# Designing a minibinder against a type 1 glutamine amidotransferase-like protein

The surface this binder covers consists of a strand at the target's N-terminus, the helix following it, and a largely nonpolar stretch near the C-terminus. The target is a type 1 glutamine amidotransferase-like domain-containing protein from Eubacteriales, possibly just one domain of it.

Target sequence: MVKLISHFSSVGSLIKEEIENKKVAFIPTASLREGYTGYVSSARKLFKKLGAIVTEIDISTEAYSTIQSVFEDADVIYFTGGNSFFLIDQLRKTGTDELLKKELAKGKLMIGESAGAIICAPSI

Starting binder, 85 residues: SAYRRLIAALEALVREAEAAGAPESAREIQDIIDAIRARRAAGLPLPPGLEVYVPLPPSPDGRPPRYFRVHFEGDDAVKEELPPN

The binder's first strand pairs with the target's strand through backbone hydrogen bonds, while its second helix and the next loop lie over the C-terminal stretch. Nothing here is measured in a laboratory: all structures and outcomes are computed. Each mutant is built on and compared with the template, the best design so far, and its replacements are kept only if it comes out ahead.

## Around the rim and along the paired strands

Binder R39, in the second helix, rests on target I118 and hydrogen-bonds to the backbone of I118 and A121. What does R39M do? The mutant is a poorer predicted binder. Methionine still lies against I118, but the hydrogen bonds are gone, which suggests that this spot needs a polar tip as well as a long side chain.

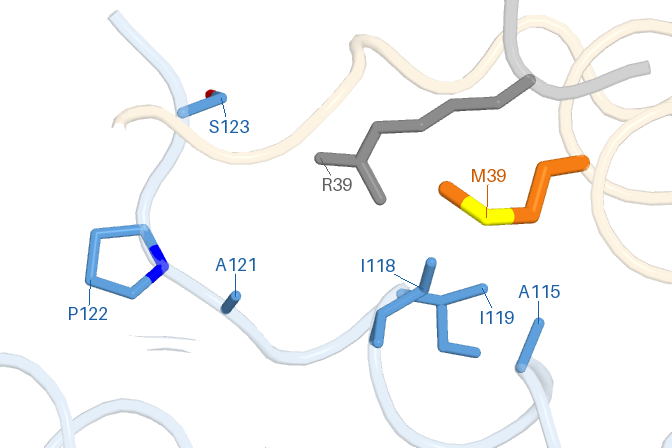
R39M near target I118 and A121, with the old side chain gray, the new one orange and target residues blue. These views use one predicted model apiece and draw its polar contacts as dashes; the description keeps to bonds found in a majority of the models.

In the binder's loop, L46 grazes target I118 and S123 and G49 grazes M1 and V2, while Y67, in the second strand, sits on target V11 and L14. How does L46K+G49A+Y67I fare? Predicted affinity is about unchanged. K46 makes no lasting contact, A49 meets M1 and forms a backbone hydrogen bond with V2, and I67 covers the same residues as tyrosine. Binder R39 loses its hold on I118, so gains and losses may cancel.

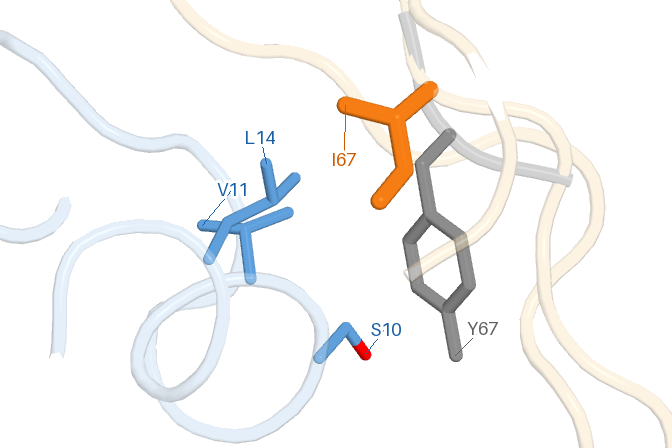
Y67I beside target S10, V11 and L14.

Binder E51, in the first strand, pairs through its backbone with target V2 and L4 and forms a salt bridge with K3. Does E51A matter? The modelled interface holds steady. Alanine keeps the backbone pairing and gives up the salt bridge, which therefore seems dispensable in this template.

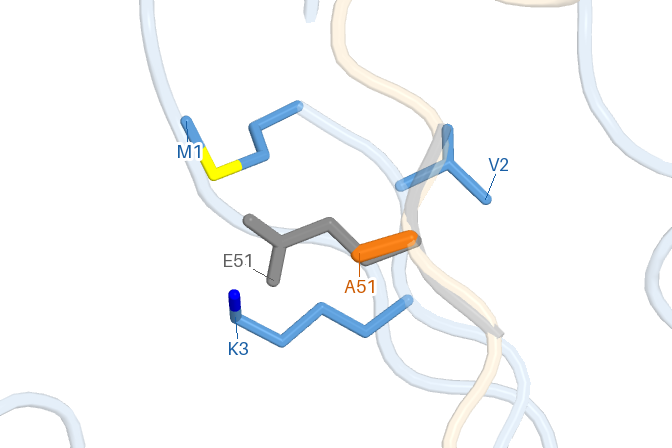
E51A opposite target M1, V2 and K3.

What about A35V, where the binder's helix touches target A115 and I119? It is expected neither to help nor to hurt. Valine reaches I118 as well, but binder P45, P47 and Y53 each shed a contact, perhaps offsetting the added nonpolar surface.

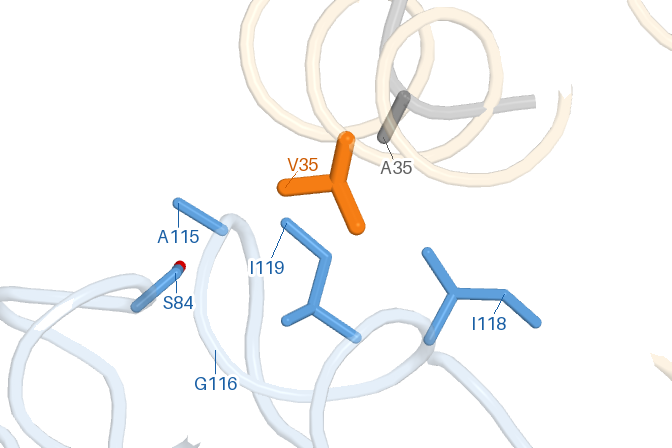
A35V among target A115, I118 and I119.

Binder Y53 lies across target K3, I5, V11 and I15, whereas V54 only brushes S6 and D31 only brushes A115. What follows from D31W+Y53H+V54H? Predicted affinity decreases. W31 finds little to touch, H54 hydrogen-bonds to S6, and H53 keeps the strand pairing and I5 but leaves K3, V11 and I15. Lost hydrophobic cover is a plausible cause, though the three replacements cannot be separated.

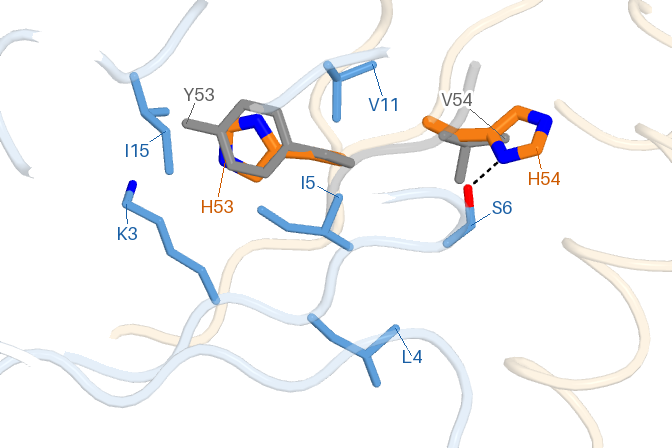
Y53H and V54H with target K3, I5, S6, V11 and I15.

At the binder's C-terminus, N85 hydrogen-bonds to target S13 and touches L14. How much does N85L change? Very little, in predicted affinity. Leucine settles against both residues without hydrogen bonding, so this end of the chain appears to accept either kind of contact.

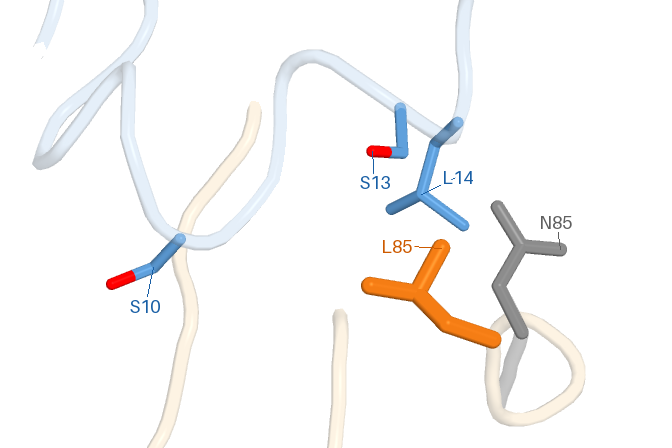
N85L next to target S10, S13 and L14.

## Near target L4, S6 and H7

Binder E28, in the second helix, hardly reaches target S6 and H7. What happens when E28R reverses its charge? The modelled interface improves, and this mutant becomes the template. Arginine lies along S6 and H7, hydrogen-bonds to the S6 backbone and forms a salt bridge with target E113. A positive side chain probably suits the neighborhood of that acid better than a negative one.

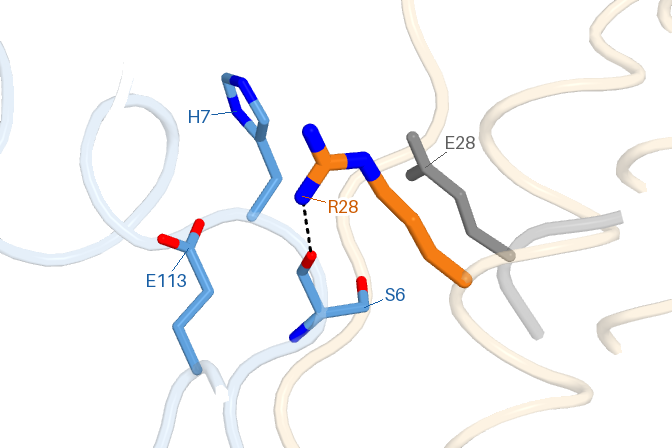
E28R with target S6, H7 and E113.

Binder V52 sits against target L4. What comes of adding one carbon with V52I? The mutant is predicted to bind more weakly. Isoleucine still touches only L4, while binder R28 loses its links to S6 and E113. The extra bulk may nudge the helix out of position.

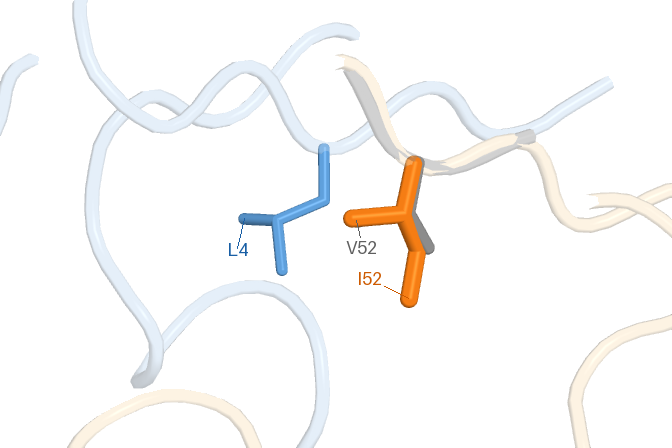
V52I against target L4.

Binder R28 engages target S6, H7 and E113. How does R28K compare? Lysine gives a better predicted binder and enters the template. Yet it only rests on S6, with neither the backbone hydrogen bond nor the salt bridge, so the contacts do not explain the gain. Since both basic residues outdo glutamate, charge may count for more than any particular bond.

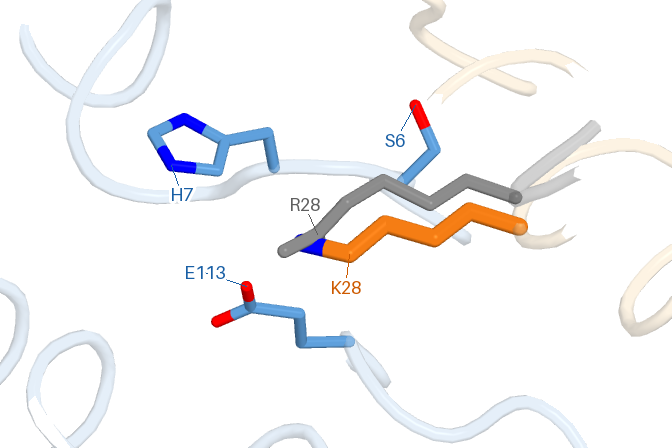
R28K near target S6, H7 and E113.

## The binder's first strand and the helix beside it

In this template, binder Y53 leans on target K3 and I5 and pairs its backbone with L4 and S6. What is the effect of Y53S? Predicted affinity decreases sharply. Serine retains the pairing and touches I5, but no longer K3. Backbone bonds alone seem insufficient here, and the large ring probably fills space that serine leaves open.

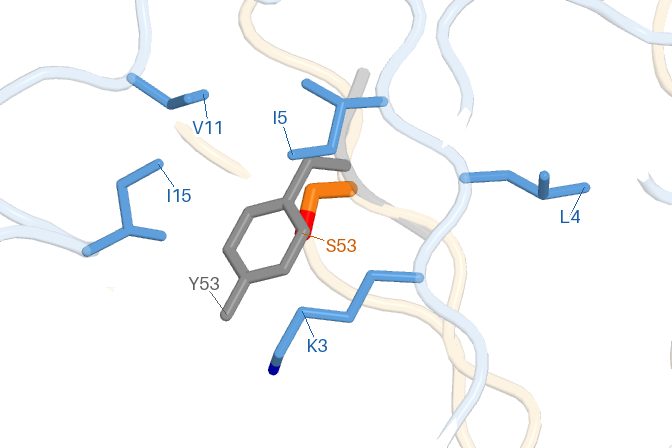
Y53S with target K3, L4, I5, V11 and I15.

Binder E51 still has its salt bridge to target K3 and its backbone bonds to V2 and L4. What should we expect from E51V? This mutant is a much poorer predicted binder. The backbone bonds survive and the salt bridge disappears, but alanine lost that bridge too, at no evident cost. Valine's branched shape may fit badly, or this template may depend more on the charge; the contacts leave it unsettled.

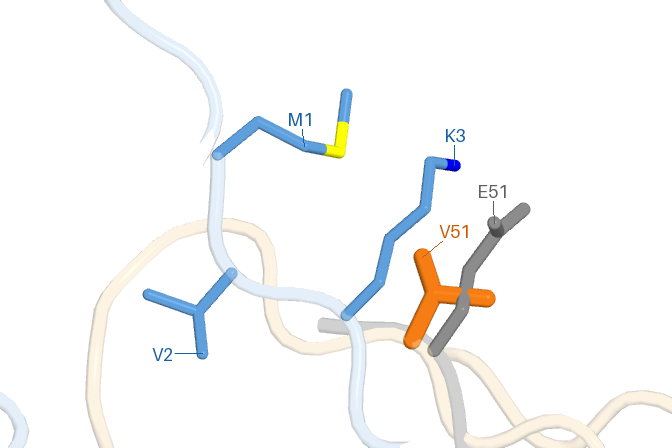
E51V opposite target M1, V2 and K3.

Binder K28 touches target S6, D31 skims A115, and P55 lies on H7, S10 and V11. Where does K28R+D31E+P55Y lead? It is predicted to bind more tightly, and all three replacements pass into the template. R28 recovers its bonds to S6 and E113 and also meets S114. The longer E31 hydrogen-bonds to S114 and the A115 backbone. Y55 covers H7 and S10 and, having the backbone NH that proline lacks, can hydrogen-bond to S6. A wider polar network may account for the gain, but no single replacement can be credited.

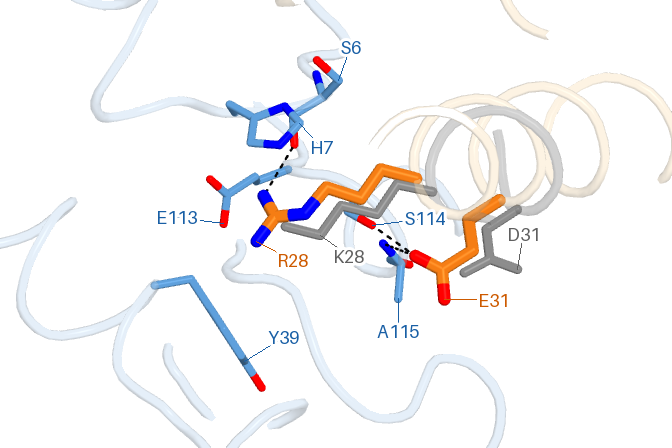
K28R and D31E with target S6, H7, E113, S114 and A115.

Binder I29 has no stable target contact, A42 touches target P122, and V52 sits on L4. How does I29Q+A42W+V52W turn out? The modelled interface deteriorates badly. Q29 stays clear of the target, W42 lies on target F85, I88 and I119, and W52 reaches I118 as well as L4. Meanwhile binder R28, E31 and I32 each lose a contact. The big rings may displace the helix, a reminder that touching more residues need not mean fitting better.

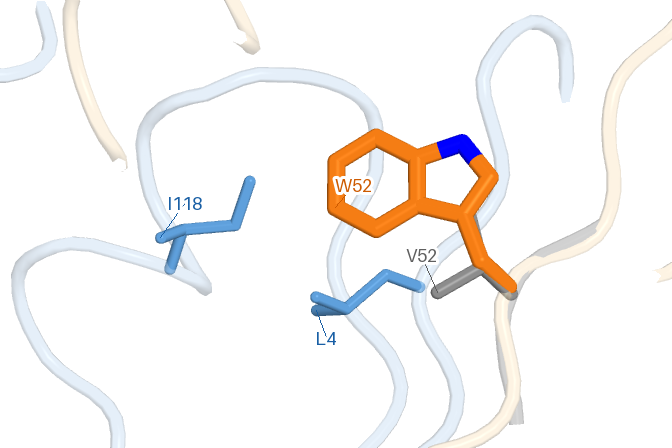
V52W beside target L4 and I118.

Binder R39 now hydrogen-bonds to the backbone of target C120, L44 rests on P122, and E51 bridges to K3. What does R39D+L44M+E51Q bring? It is expected to hurt greatly. D39 merely touches A121, M44 scarcely reaches S123, and Q51 keeps the strand pairing with a neutral hydrogen bond to K3. Losing arginine's backbone bond echoes R39M, although the other replacements may share the blame.

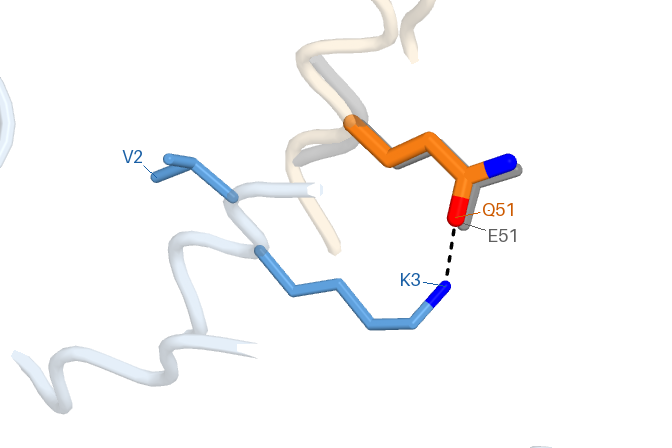
E51Q with target V2 and K3.

Binder A35 nestles against target A117 and I118, Y53 covers I5, V11 and I15, and Y55 covers H7 and S10. And A35Q+Y53F+Y55H? The mutant is predicted to bind more weakly. Q35 hydrogen-bonds to target S84 and trades A117 for A115, F53 loses V11, and H55 adds a hydrogen bond to S10. The new polar bonds may not make up for disturbed nonpolar packing, but which replacement is responsible is unknown.

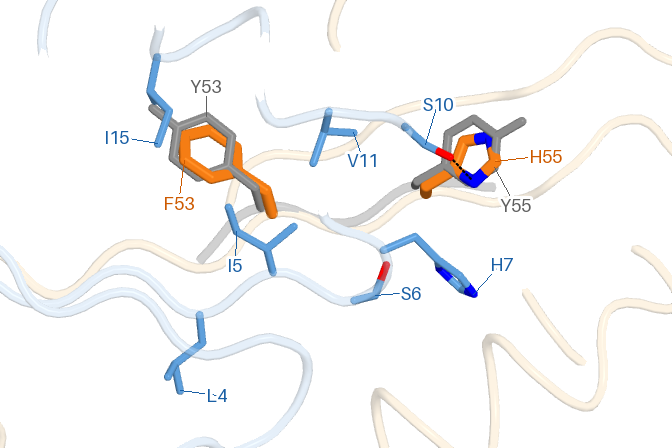
Y53F and Y55H along target I5, S6, H7, S10, V11 and I15.

## Beside target H7 and K3

Binder E24, in the second helix, makes only glancing contact with target H7. Does reversing its charge with E24K make a difference? Predicted affinity stays about level. Lysine has no persistent partner on the target, and binder E31 loses its hydrogen bond to S114. Position 24 is probably too peripheral for its charge to count.

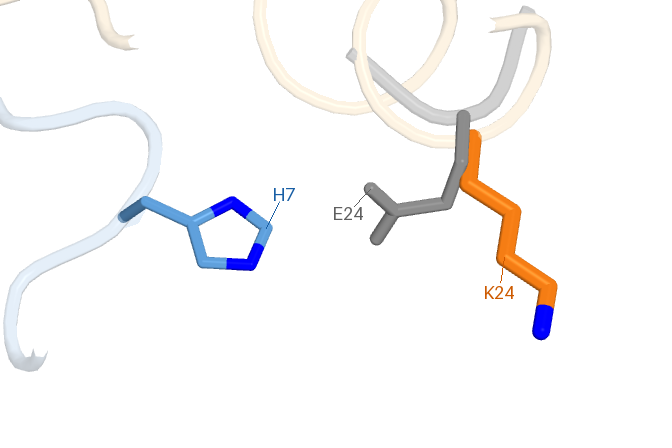
E24K near target H7.

What if E51D shortens the binder's acid that pairs with target K3? The mutant is about as good a predicted binder as the template. Aspartate preserves both the salt bridge and the backbone bonds to V2 and L4, so the exact length appears unimportant.

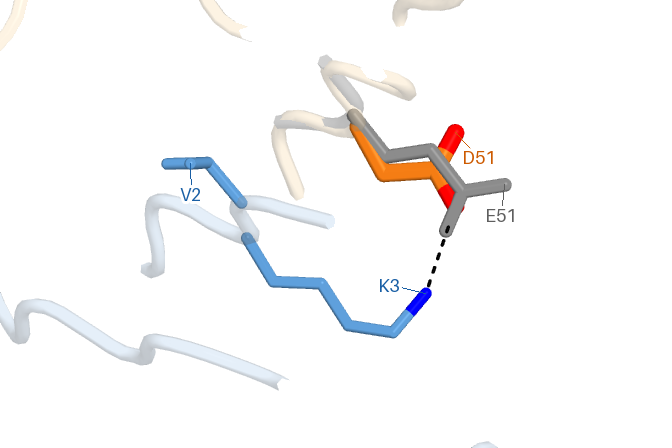
E51D opposite target V2 and K3.

How does E24M play out, putting a nonpolar side chain where the binder's glutamate grazes target H7? The modelled interface is much as before. Methionine finds no regular contact either, consistent with a position outside the binding surface.

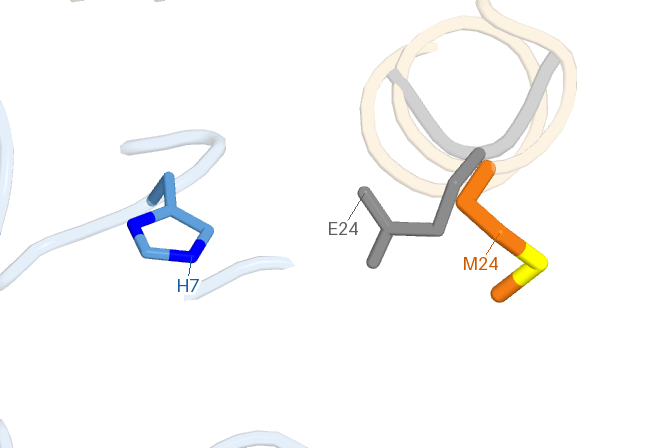
E24M near target H7.

Binder A35 touches target A117 and I118, E51 pairs with V2 and L4 while bridging to K3, and V54 brushes S6. What is the result of A35S+E51P+V54P? Predicted affinity decreases steeply, and the binder cannot be placed reliably enough to read new contacts. Proline lacks a backbone NH and fits poorly within strands, so disrupted pairing is a likely cause, though a contribution from S35 cannot be excluded.

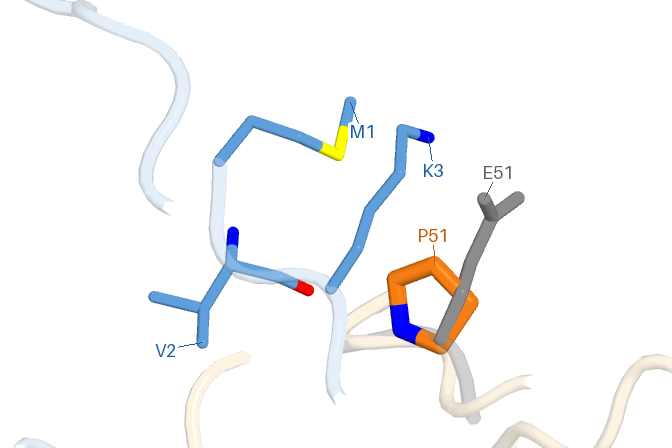
E51P near target M1, V2 and K3, with the mutant laid onto the template's pose.

## The assembled interface

The best design overall differs from the start by E28R+D31E+P55Y. It is a far better predicted binder, and its interface is modelled with confidence.

Its sequence: SAYRRLIAALEALVREAEAAGAPESARRIQEIIDAIRARRAAGLPLPPGLEVYVYLPPSPDGRPPRYFRVHFEGDDAVKEELPPN

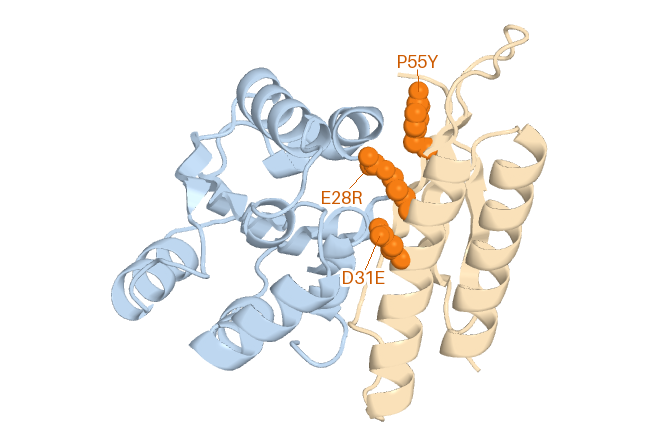
The whole final complex, with the target pale blue, the binder pale orange and the side chains that differ from the start as orange spheres.

What does this target want? The predictions favor a binder strand whose positions 51, 53 and 55 pair with the backbone of target V2, L4 and S6. Along it, they favor a compact valine at 52 against L4 and a tyrosine at 53 over I5, V11 and I15. Position 51 accepts either acid opposite K3, and tolerates alanine in the starting design.

On the binder's helix, the predictions favor a positive residue at 28 near target E113 and an arginine at 39 that reaches the target's backbone. Glutamate at 31 and tyrosine at 55 are favored as a package with R28. Nonpolar I32, A35 and I36 cover target L4, A117 and I118, with valine also tolerated at 35. Binder positions 24 and 85 appear permissive.

The predictions argue against an acid at 28, methionine at 39, valine at 51, extra bulk at 52 and a small side chain at 53. On the weaker evidence of a combined mutant, they also discourage prolines at 51 and 54 within the pairing strand.